Designing a nanobody against methionine sulfoxide reductase MsrB

How can one binder suit a surface that mixes oily rings, exposed backbone and charges of both signs? This site on peptide methionine sulfoxide reductase MsrB, an enzyme that repairs oxidized methionine, presents all three across its loops and strands. Covering nonpolar groups is generally favorable, but polar groups that lose their water need new partners.

Target sequence: MSKKNLDHLSEEQRYVTQEKGTEAPFTGELLHNKESGTYQCVCCGADLFSSDTKFDSGTGWPSFYDVMSSTAVKVEVDHSHGMVRQEVLCGSCNAHLGHVFNDGPDPTGLRYCINSLSLEFEKD

Starting nanobody (VHH): QLQLVESGGGLVQAGGSMRLSCAASGSIEYYLVGWHRQAPGKQRELVAAIEDGGAGYDDSVKGRFTISRDNTKNTVYLQMNSLKVEDTAVYYCARGEGFSSRWKYWGQGTQVTVSS

Modelled complex:
Amino acid sequence: MSKKNLDHLSEEQRYVTQEKGTEAPFTGELLHNKESGTYQCVCCGADLFSSDTKFDSGTGWPSFYDVMSSTAVKVEVDHSHGMVRQEVLCGSCNAHLGHVFNDGPDPTGLRYCINSLSLEFEKD
Amino acid sequence: QLQLVESGGGLVQAGGSMRLSCAASGSIEYYLVGWHRQAPGKQRELVAAIEDGGAGYDDSVKGRFTISRDNTKNTVYLQMNSLKVEDTAVYYCARGEGFSSRWKYWGQGTQVTVSS
């Protein structure tokens, strides 16, 4: 499914995915999820992250050290708030997911800091 | 280099209240700031955090602890109510490098001891 249908999104989910909002720390339903499965774009259902790459970053947001596939996300430079960050977008529908940083663990050294409100979890 | 200094810890009876303060030598306004704690023999754990998108709390303290800040004084507070013996720990203030960042700057910690 390549075409976006947003009718299922809450106001908060639209704020995050369509308006580049960030959820407050510790508020996300998926923050503490430890079940095996796949994290999918809440907007379009595309597979984004595997539970195998999720780790506890201690920051209050879901964190992943790698993506599901090389095309799962797009990364763009974000100059907002006087900062230079790398914005992470859904590769299929361009929904805003969060940001990626170079302070993550092995093997990638990356930390995908992702809003729980941008994700839907499919349990194995 | 940013300096963070915690104060306000001490001994308190279970059920009591205590307010911790964290004075920063620089700005906290556009940064992730938070409180962590480390009980003896345990790993340091995040207790509460605040940034532009609001405040969040670990489940173990939700409803009992409140994080707040005064940007004009570069000070972060942790109001702790209904304290339990299990809250006994060294409490550390921390600040990141920006929004949603990992923690970079740490205080020296202040001891909180809750007696039954």

All structures and binding changes here come from computation, and none has been checked by experiment. Numbering runs sequentially along each chain, without an antibody scheme, and mutations are always in the binder.

1. Does the Phe99Pro/Arg102Leu mutant gain or lose affinity for the target? Prediction: Neither; affinity is about unchanged, and the starting design stays. In the binder's CDR3 loop, Phe99 lies against target His81 and Met83, whereas proline meets Met83 and Arg85. Leu102 gives up arginine's hydrogen bond to the target Asp103 backbone but touches target Ser57, Asp103 and Arg111. Binder Tyr31 also picks up target Met83. The mutations could each be neutral, or they could cancel.

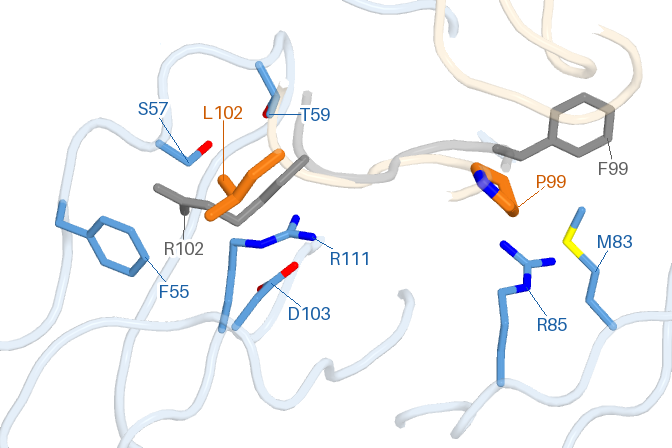
Arg102Leu and Phe99Pro near target Met83, Arg85, Asp103 and Arg111, with old side chains gray, new ones orange and target residues blue. Dashes in these pictures mark polar contacts in a single prediction; the text goes by what most predictions agree on, which may be fewer bonds.

2. Would Gly56Tyr help or hurt the interaction? Prediction: Hurt, and badly, so it is dropped. Binder Gly56, in CDR2, just grazes target Pro25 and Phe26. The mutant cannot be placed reliably on the target, so its contacts are unknown. There may be too little room for a ring, or the loop may need glycine's backbone freedom.

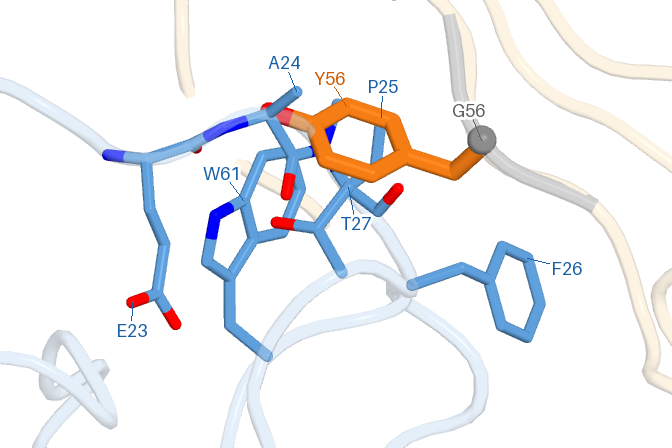
Gly56Tyr laid onto the earlier pose, beside target Pro25 and Phe26.

3. How does the Leu32Trp/Phe99Lys mutant bind compared with the best design so far? Prediction: Far more weakly, and neither mutation is kept. Beforehand, Leu32 in the binder's CDR1 rests on target Trp61, and binder Phe99 on target His81 and Met83. No dependable complex emerges afterward. Tryptophan might crowd its neighbors, and lysine might be repelled by target Arg85, but their effects cannot be separated.

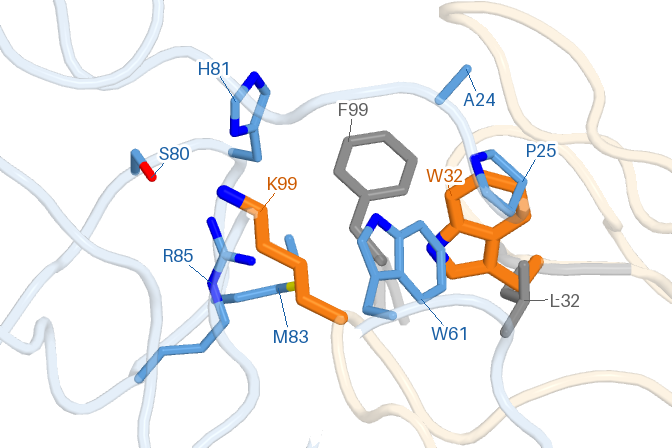
Phe99Lys and Leu32Trp laid onto the earlier pose, with target Trp61, His81, Met83 and Arg85.

4. What is the binding consequence of Arg102Leu alone? Prediction: Enhanced binding, and it is carried forward. Leucine preserves the packing against target Asp103 and Arg111, while binder Asp58 gains contact with target Phe26. Removing a positive charge beside target Arg111 plausibly outweighs the lost hydrogen bond. The result also suggests that Phe99Pro offsets this benefit in the first mutant.

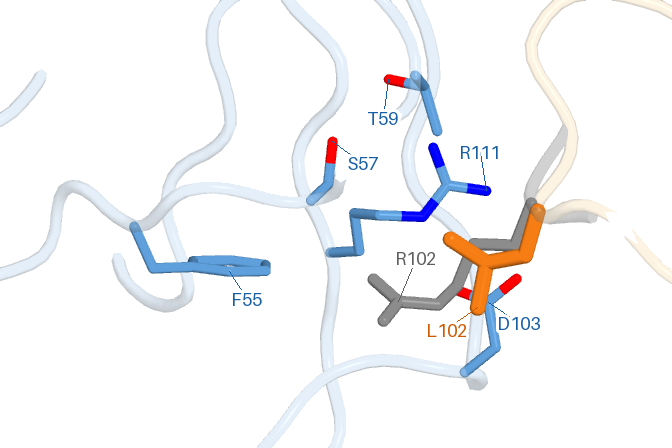
Arg102Leu beside target Ser57, Asp103 and Arg111.

5. Does Ala49Leu/Asp52Thr/Leu102Arg/Trp103Ser improve binding? Prediction: No, it is a large regression and is discarded. In the best design so far, binder Ala49 sits against target Pro25, binder Asp52 skims target His81, and binder Trp103 hydrogen-bonds to the target Gly58 backbone. The mutant has no trustworthy placement. Restoring arginine undoes the previous gain, though the other mutations may also contribute.

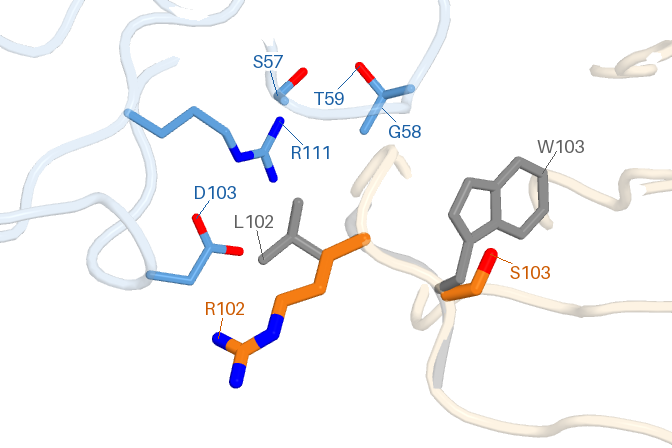
Leu102Arg and Trp103Ser laid onto the earlier pose, near target Gly58, Asp103 and Arg111.

6. Following Leu32Tyr/Val33Met/Phe99Glu/Ser100Met, how does the binder compare with the best design so far? Prediction: It binds better, and all four mutations are kept. Tyr32 retains target Trp61, adds Pro25 and Thr59, and hydrogen-bonds to the Thr59 backbone. Glu99 trades packing on target His81 and Met83 for a hydrogen bond to Thr22 and a salt bridge with Arg85. Met100 keeps serine's contact with target Trp61 and backbone hydrogen bond to Arg111, while its longer, nonpolar side chain reaches target Thr22, Phe101 and Cys113. Binder position 33 makes no lasting contact either way. Fuller packing and new polar partners probably help, but no single mutation can claim the credit.

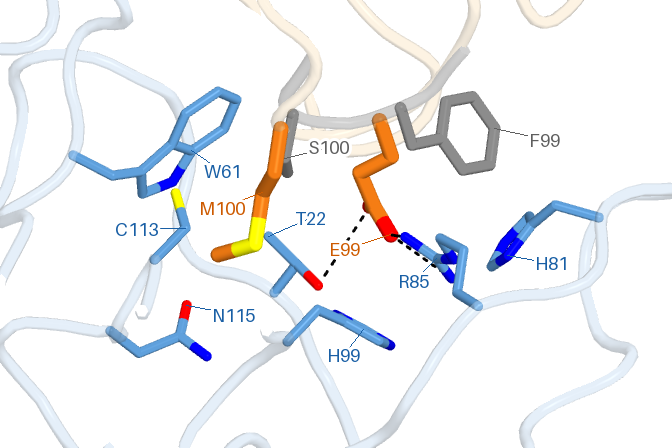
Ser100Met and Phe99Glu among target Thr22, Trp61, Arg85 and Cys113.

7. Does the Ala49Tyr/Glu51Leu/Tyr57Phe/Gly98Gln mutant gain or lose affinity? Prediction: It loses a great deal and is set aside. Before the change, binder Ala49 and Glu51 both contact target Pro25, with Glu51 also on target Trp61, while binder Tyr57 and Gly98 make only glancing contacts. A tyrosine in alanine's space could crowd the target, but without a reliable mutant complex the cause stays open.

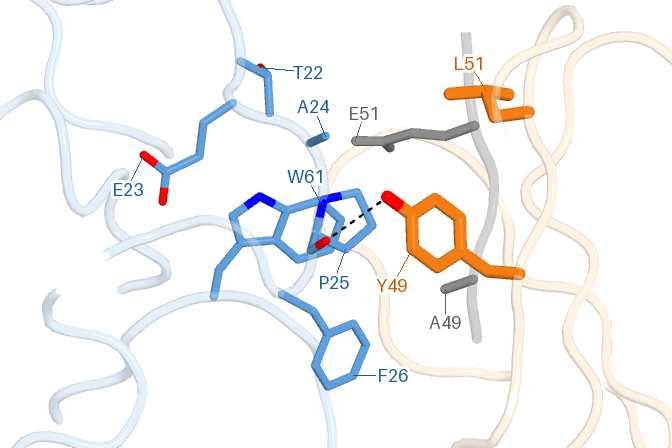
Ala49Tyr and Glu51Leu near target Pro25, Phe26 and Trp61.

8. Would Tyr30Asn help or hurt the interaction? Prediction: Neither, really, so the binder retains Tyr30. This CDR1 position has no persistent contact with the target as either tyrosine or asparagine. That likely explains why exchanging a large ring for a small amide matters so little.

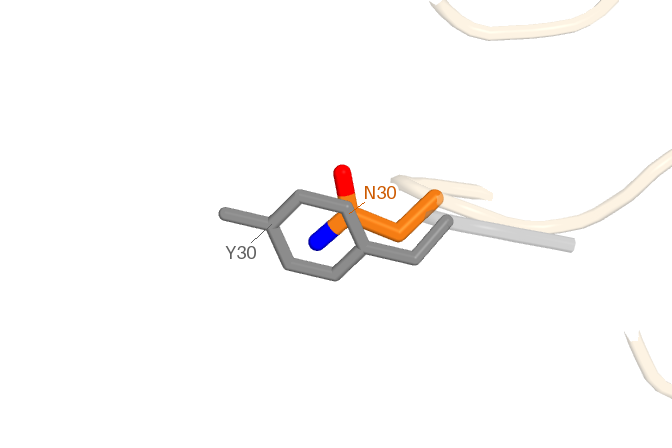
Tyr30Asn, with no target residue close enough to be drawn.

9. How does Asp52Leu/Gly98Trp/Ser101Asp/Leu102Trp bind compared with the best design so far? Prediction: Much more weakly, and it is not adopted. Binder Asp52, Gly98 and Ser101 only brush the target beforehand, while Leu102 nestles against target Asp103 and Arg111. Two tryptophans may be more bulk than CDR3 can fit here, although the mutant's position is too uncertain for contacts to settle this.

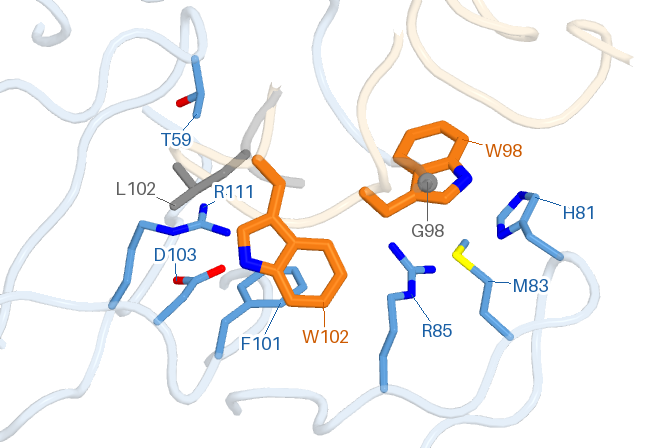
Leu102Trp and Gly98Trp laid onto the earlier pose, with target Met83, Arg85, Asp103 and Arg111.

10. What does Gly56Pro/Asp58Arg/Gly98Leu/Leu102Phe do to binding? Prediction: Sharply reduced binding, so none of it is retained. The mutations alter binder Asp58, which leans on target Phe26, and binder Leu102, beside target Asp103 and Arg111. They also replace two glycines at the fringe of the interface. Added bulk or stiffer loops could be responsible, but there is no convincing bound structure to inspect.

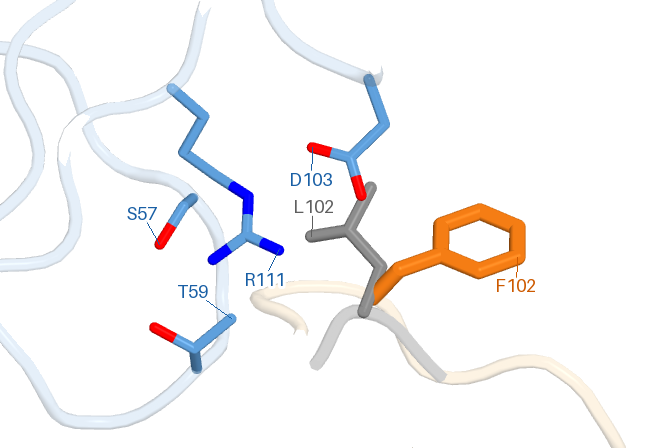
Leu102Phe laid onto the earlier pose, beside target Asp103 and Arg111.

11. Is Gly98Ser/Glu99Pro an improvement in binding? Prediction: No; binding is about the same, and the pair is left behind. Ser98 settles against target Met83 and Arg85, but Pro99 forfeits the hydrogen bond to target Thr22 and the salt bridge with Arg85. Binder Met100 gains target Gly98, Ile114 and Asn115, while binder Glu51 loses target Trp61. New packing may compensate for the missing polar contacts.

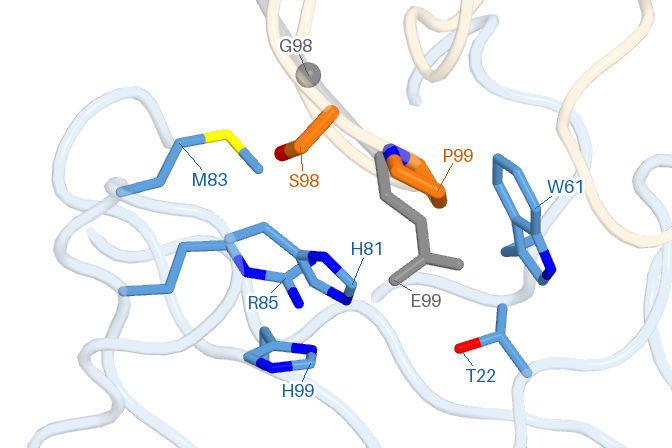
Glu99Pro and Gly98Ser near target Thr22, Trp61, Met83 and Arg85.

12. After Tyr57Trp/Gly98Ala/Glu99Gln/Ser101Asp, how does the binder compare with the best design so far? Prediction: It binds far worse, and the mutations are rejected. Gln99 loses the salt bridge with target Arg85, yet makes a backbone hydrogen bond to it, keeps Thr22 and adds Trp61. Ala98 contacts target Met83, and binder positions 57 and 101 remain marginal. These modest shifts do not explain so large a loss, though an unpaired charge on binder Asp101 might contribute.

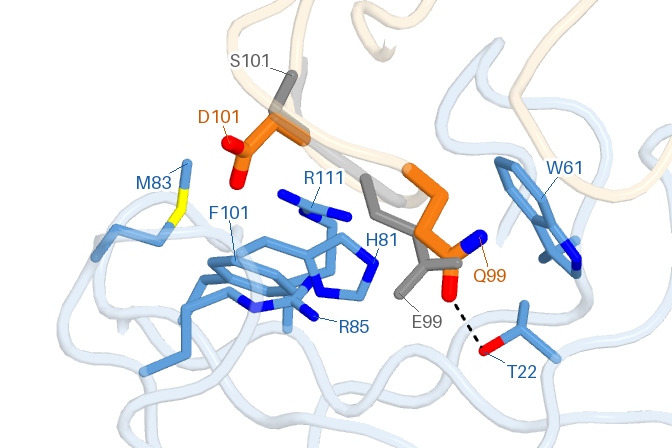
Glu99Gln and Ser101Asp with target Thr22, Arg85, Phe101 and Arg111.

13. Does Tyr32Lys/Ala55Thr/Glu99Pro/Trp103Phe gain or lose affinity? Prediction: It loses heavily and goes no further. Lys32 still contacts target Trp61 and bonds to the Thr59 backbone, but lacks tyrosine's packing on Pro25 and Thr59. Pro99 replaces glutamate's contacts with a backbone hydrogen bond to target Arg85, Phe103 loses the bond to target Gly58, and Thr55 stays peripheral. Binder Leu46 slips off target Thr59, while binder Met100 gains target Gly98. Since mutant 11 tolerates Pro99, the missing ring at binder position 32 is a reasonable suspect, though it is not isolated.

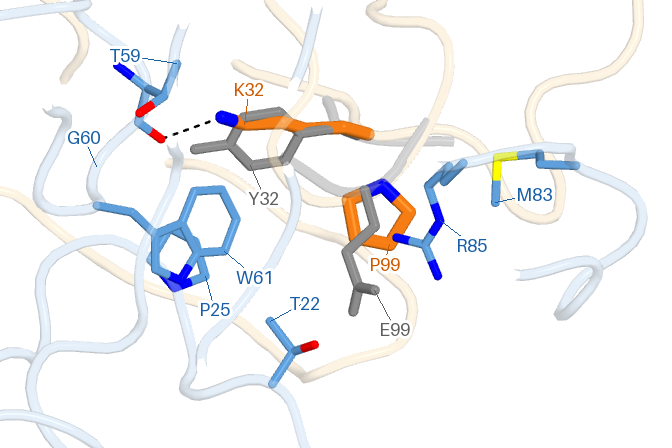
Glu99Pro and Tyr32Lys among target Pro25, Thr59, Trp61 and Arg85.

14. Would Glu51Ala/Gly53Ser help or hurt the interaction? Prediction: Help, greatly, and both CDR2 mutations are carried forward. Ala51 only skims target Pro25 and Trp61, where glutamate lies against them. Gly53 hardly reaches target Ala24, whereas serine contacts target Thr22 and hydrogen-bonds to the Glu23 backbone. Binder Met100 gains target Gly98, and binder Glu99 loses its salt bridge with target Arg85. The benefit may come from taking a charge off nonpolar rings, from the new hydrogen bond, or from both.

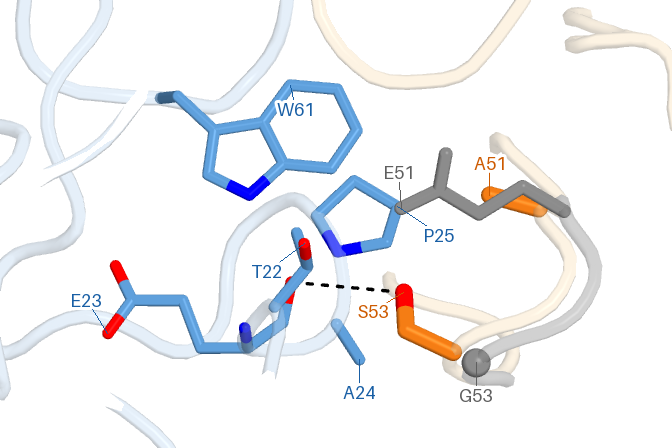
Gly53Ser and Glu51Ala beside target Thr22, Glu23, Pro25 and Trp61.

15. How does Ser53Tyr/Leu102Arg bind compared with the best design so far? Prediction: Far more weakly, so Ser53 and Leu102 stay. Tyr53 spreads over target Thr22, Glu23 and Ala24 but loses serine's hydrogen bond. Arg102 bonds to the target Ser57 and Asp103 backbones and forms a salt bridge with Asp103, and binder Glu99 regains its bridge to target Arg85. Yet arginine again puts positive charge near target Arg111. That repulsion, the lost serine bond, or both may outweigh the added contacts.

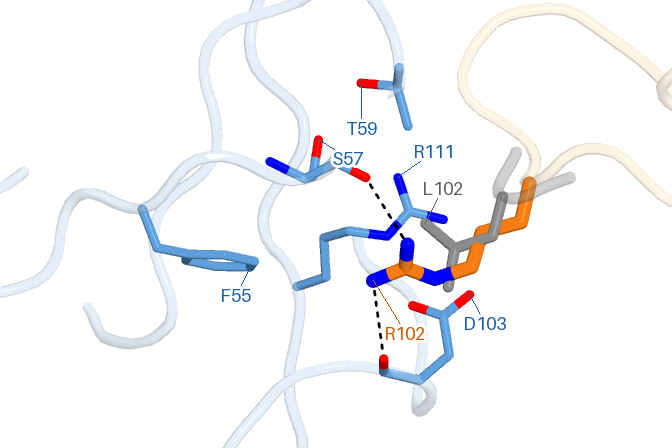
Leu102Arg near target Ser57, Asp103 and Arg111.

16. What is the binding consequence of Gly56Lys? Prediction: Greatly reduced binding, and glycine remains. Its light touch on target Pro25 and Phe26 gives way to a complex that cannot be modelled with confidence. Flexible, charged lysine thus fares like aromatic tyrosine, suggesting that this binder position depends on glycine's small size or backbone geometry.

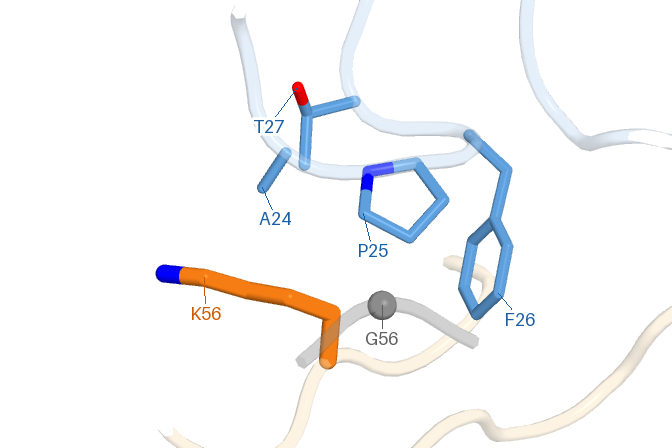
Gly56Lys laid onto the earlier pose, beside target Pro25 and Phe26.

17. Does Gly96Ala/Trp103Phe represent an improvement in binding? Prediction: Yes, an improvement, and both mutations are kept. Binder position 96 makes no steady contact before or after. Phe103 gives up tryptophan's hydrogen bond to the target Gly58 backbone and merely grazes that residue, while binder Glu99 gains packing on target Trp61. The contacts do not readily explain the gain; a better-shaped CDR3 is one possibility.

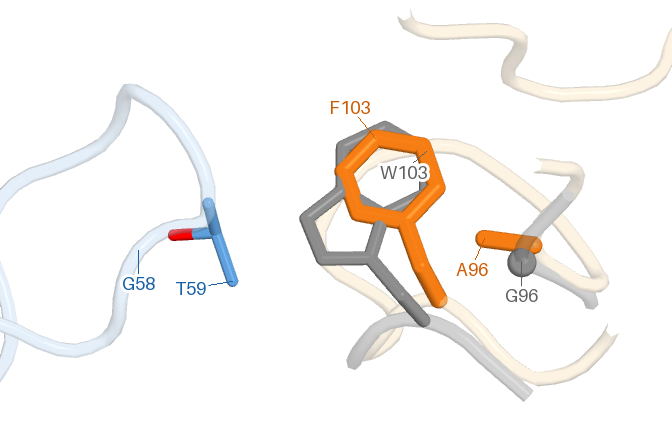
Trp103Phe and Gly96Ala with target Gly58 and Thr59.

The best design overall is mutant 17, which is predicted to bind far better than the start and has a confidently modelled interface. It carries Leu32Tyr/Val33Met/Glu51Ala/Gly53Ser/Gly96Ala/Phe99Glu/Ser100Met/Arg102Leu/Trp103Phe.

Final sequence: QLQLVESGGGLVQAGGSMRLSCAASGSIEYYYMGWHRQAPGKQRELVAAIADSGAGYDDSVKGRFTISRDNTKNTVYLQMNSLKVEDTAVYYCARAEGEMSLFKYWGQGTQVTVSS

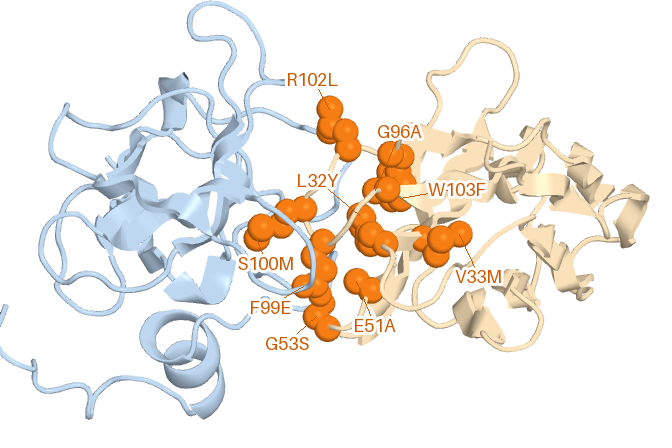
The whole final complex, with the target pale blue, the binder pale orange and side chains that differ from the start as orange spheres.

What does this target want from a binder? The predictions favor nonpolar packing around target Trp61 and Pro25, supported by hydrogen bonds involving backbone. At binder position 32, tyrosine covers both rings and bonds to the target Thr59 backbone. At binder position 100, a long, flexible methionine reaches target Trp61, Gly98, Phe101, Cys113 and Ile114. At binder position 102, uncharged leucine is preferred to arginine beside target Arg111, the only gain traced to a single mutation.

In CDR2, the predictions favor small residues: Ala49, Ala51, Gly56, and a Ser53 that bonds to the target Glu23 backbone. Binder Leu46, in the framework, joins Asp58 in covering target Phe26. Binder Glu99 contacts target Thr22, Trp61 and Arg85, though its salt bridge appears dispensable, as does the hydrogen bond from binder position 103.

The predictions argue most directly against large side chains at binder position 56 and arginine at 102. Bulky residues at 49 and 98, aromatics at 102, lysine at 32 and aspartate at 101 also look unfavorable, although they appear only alongside other mutations.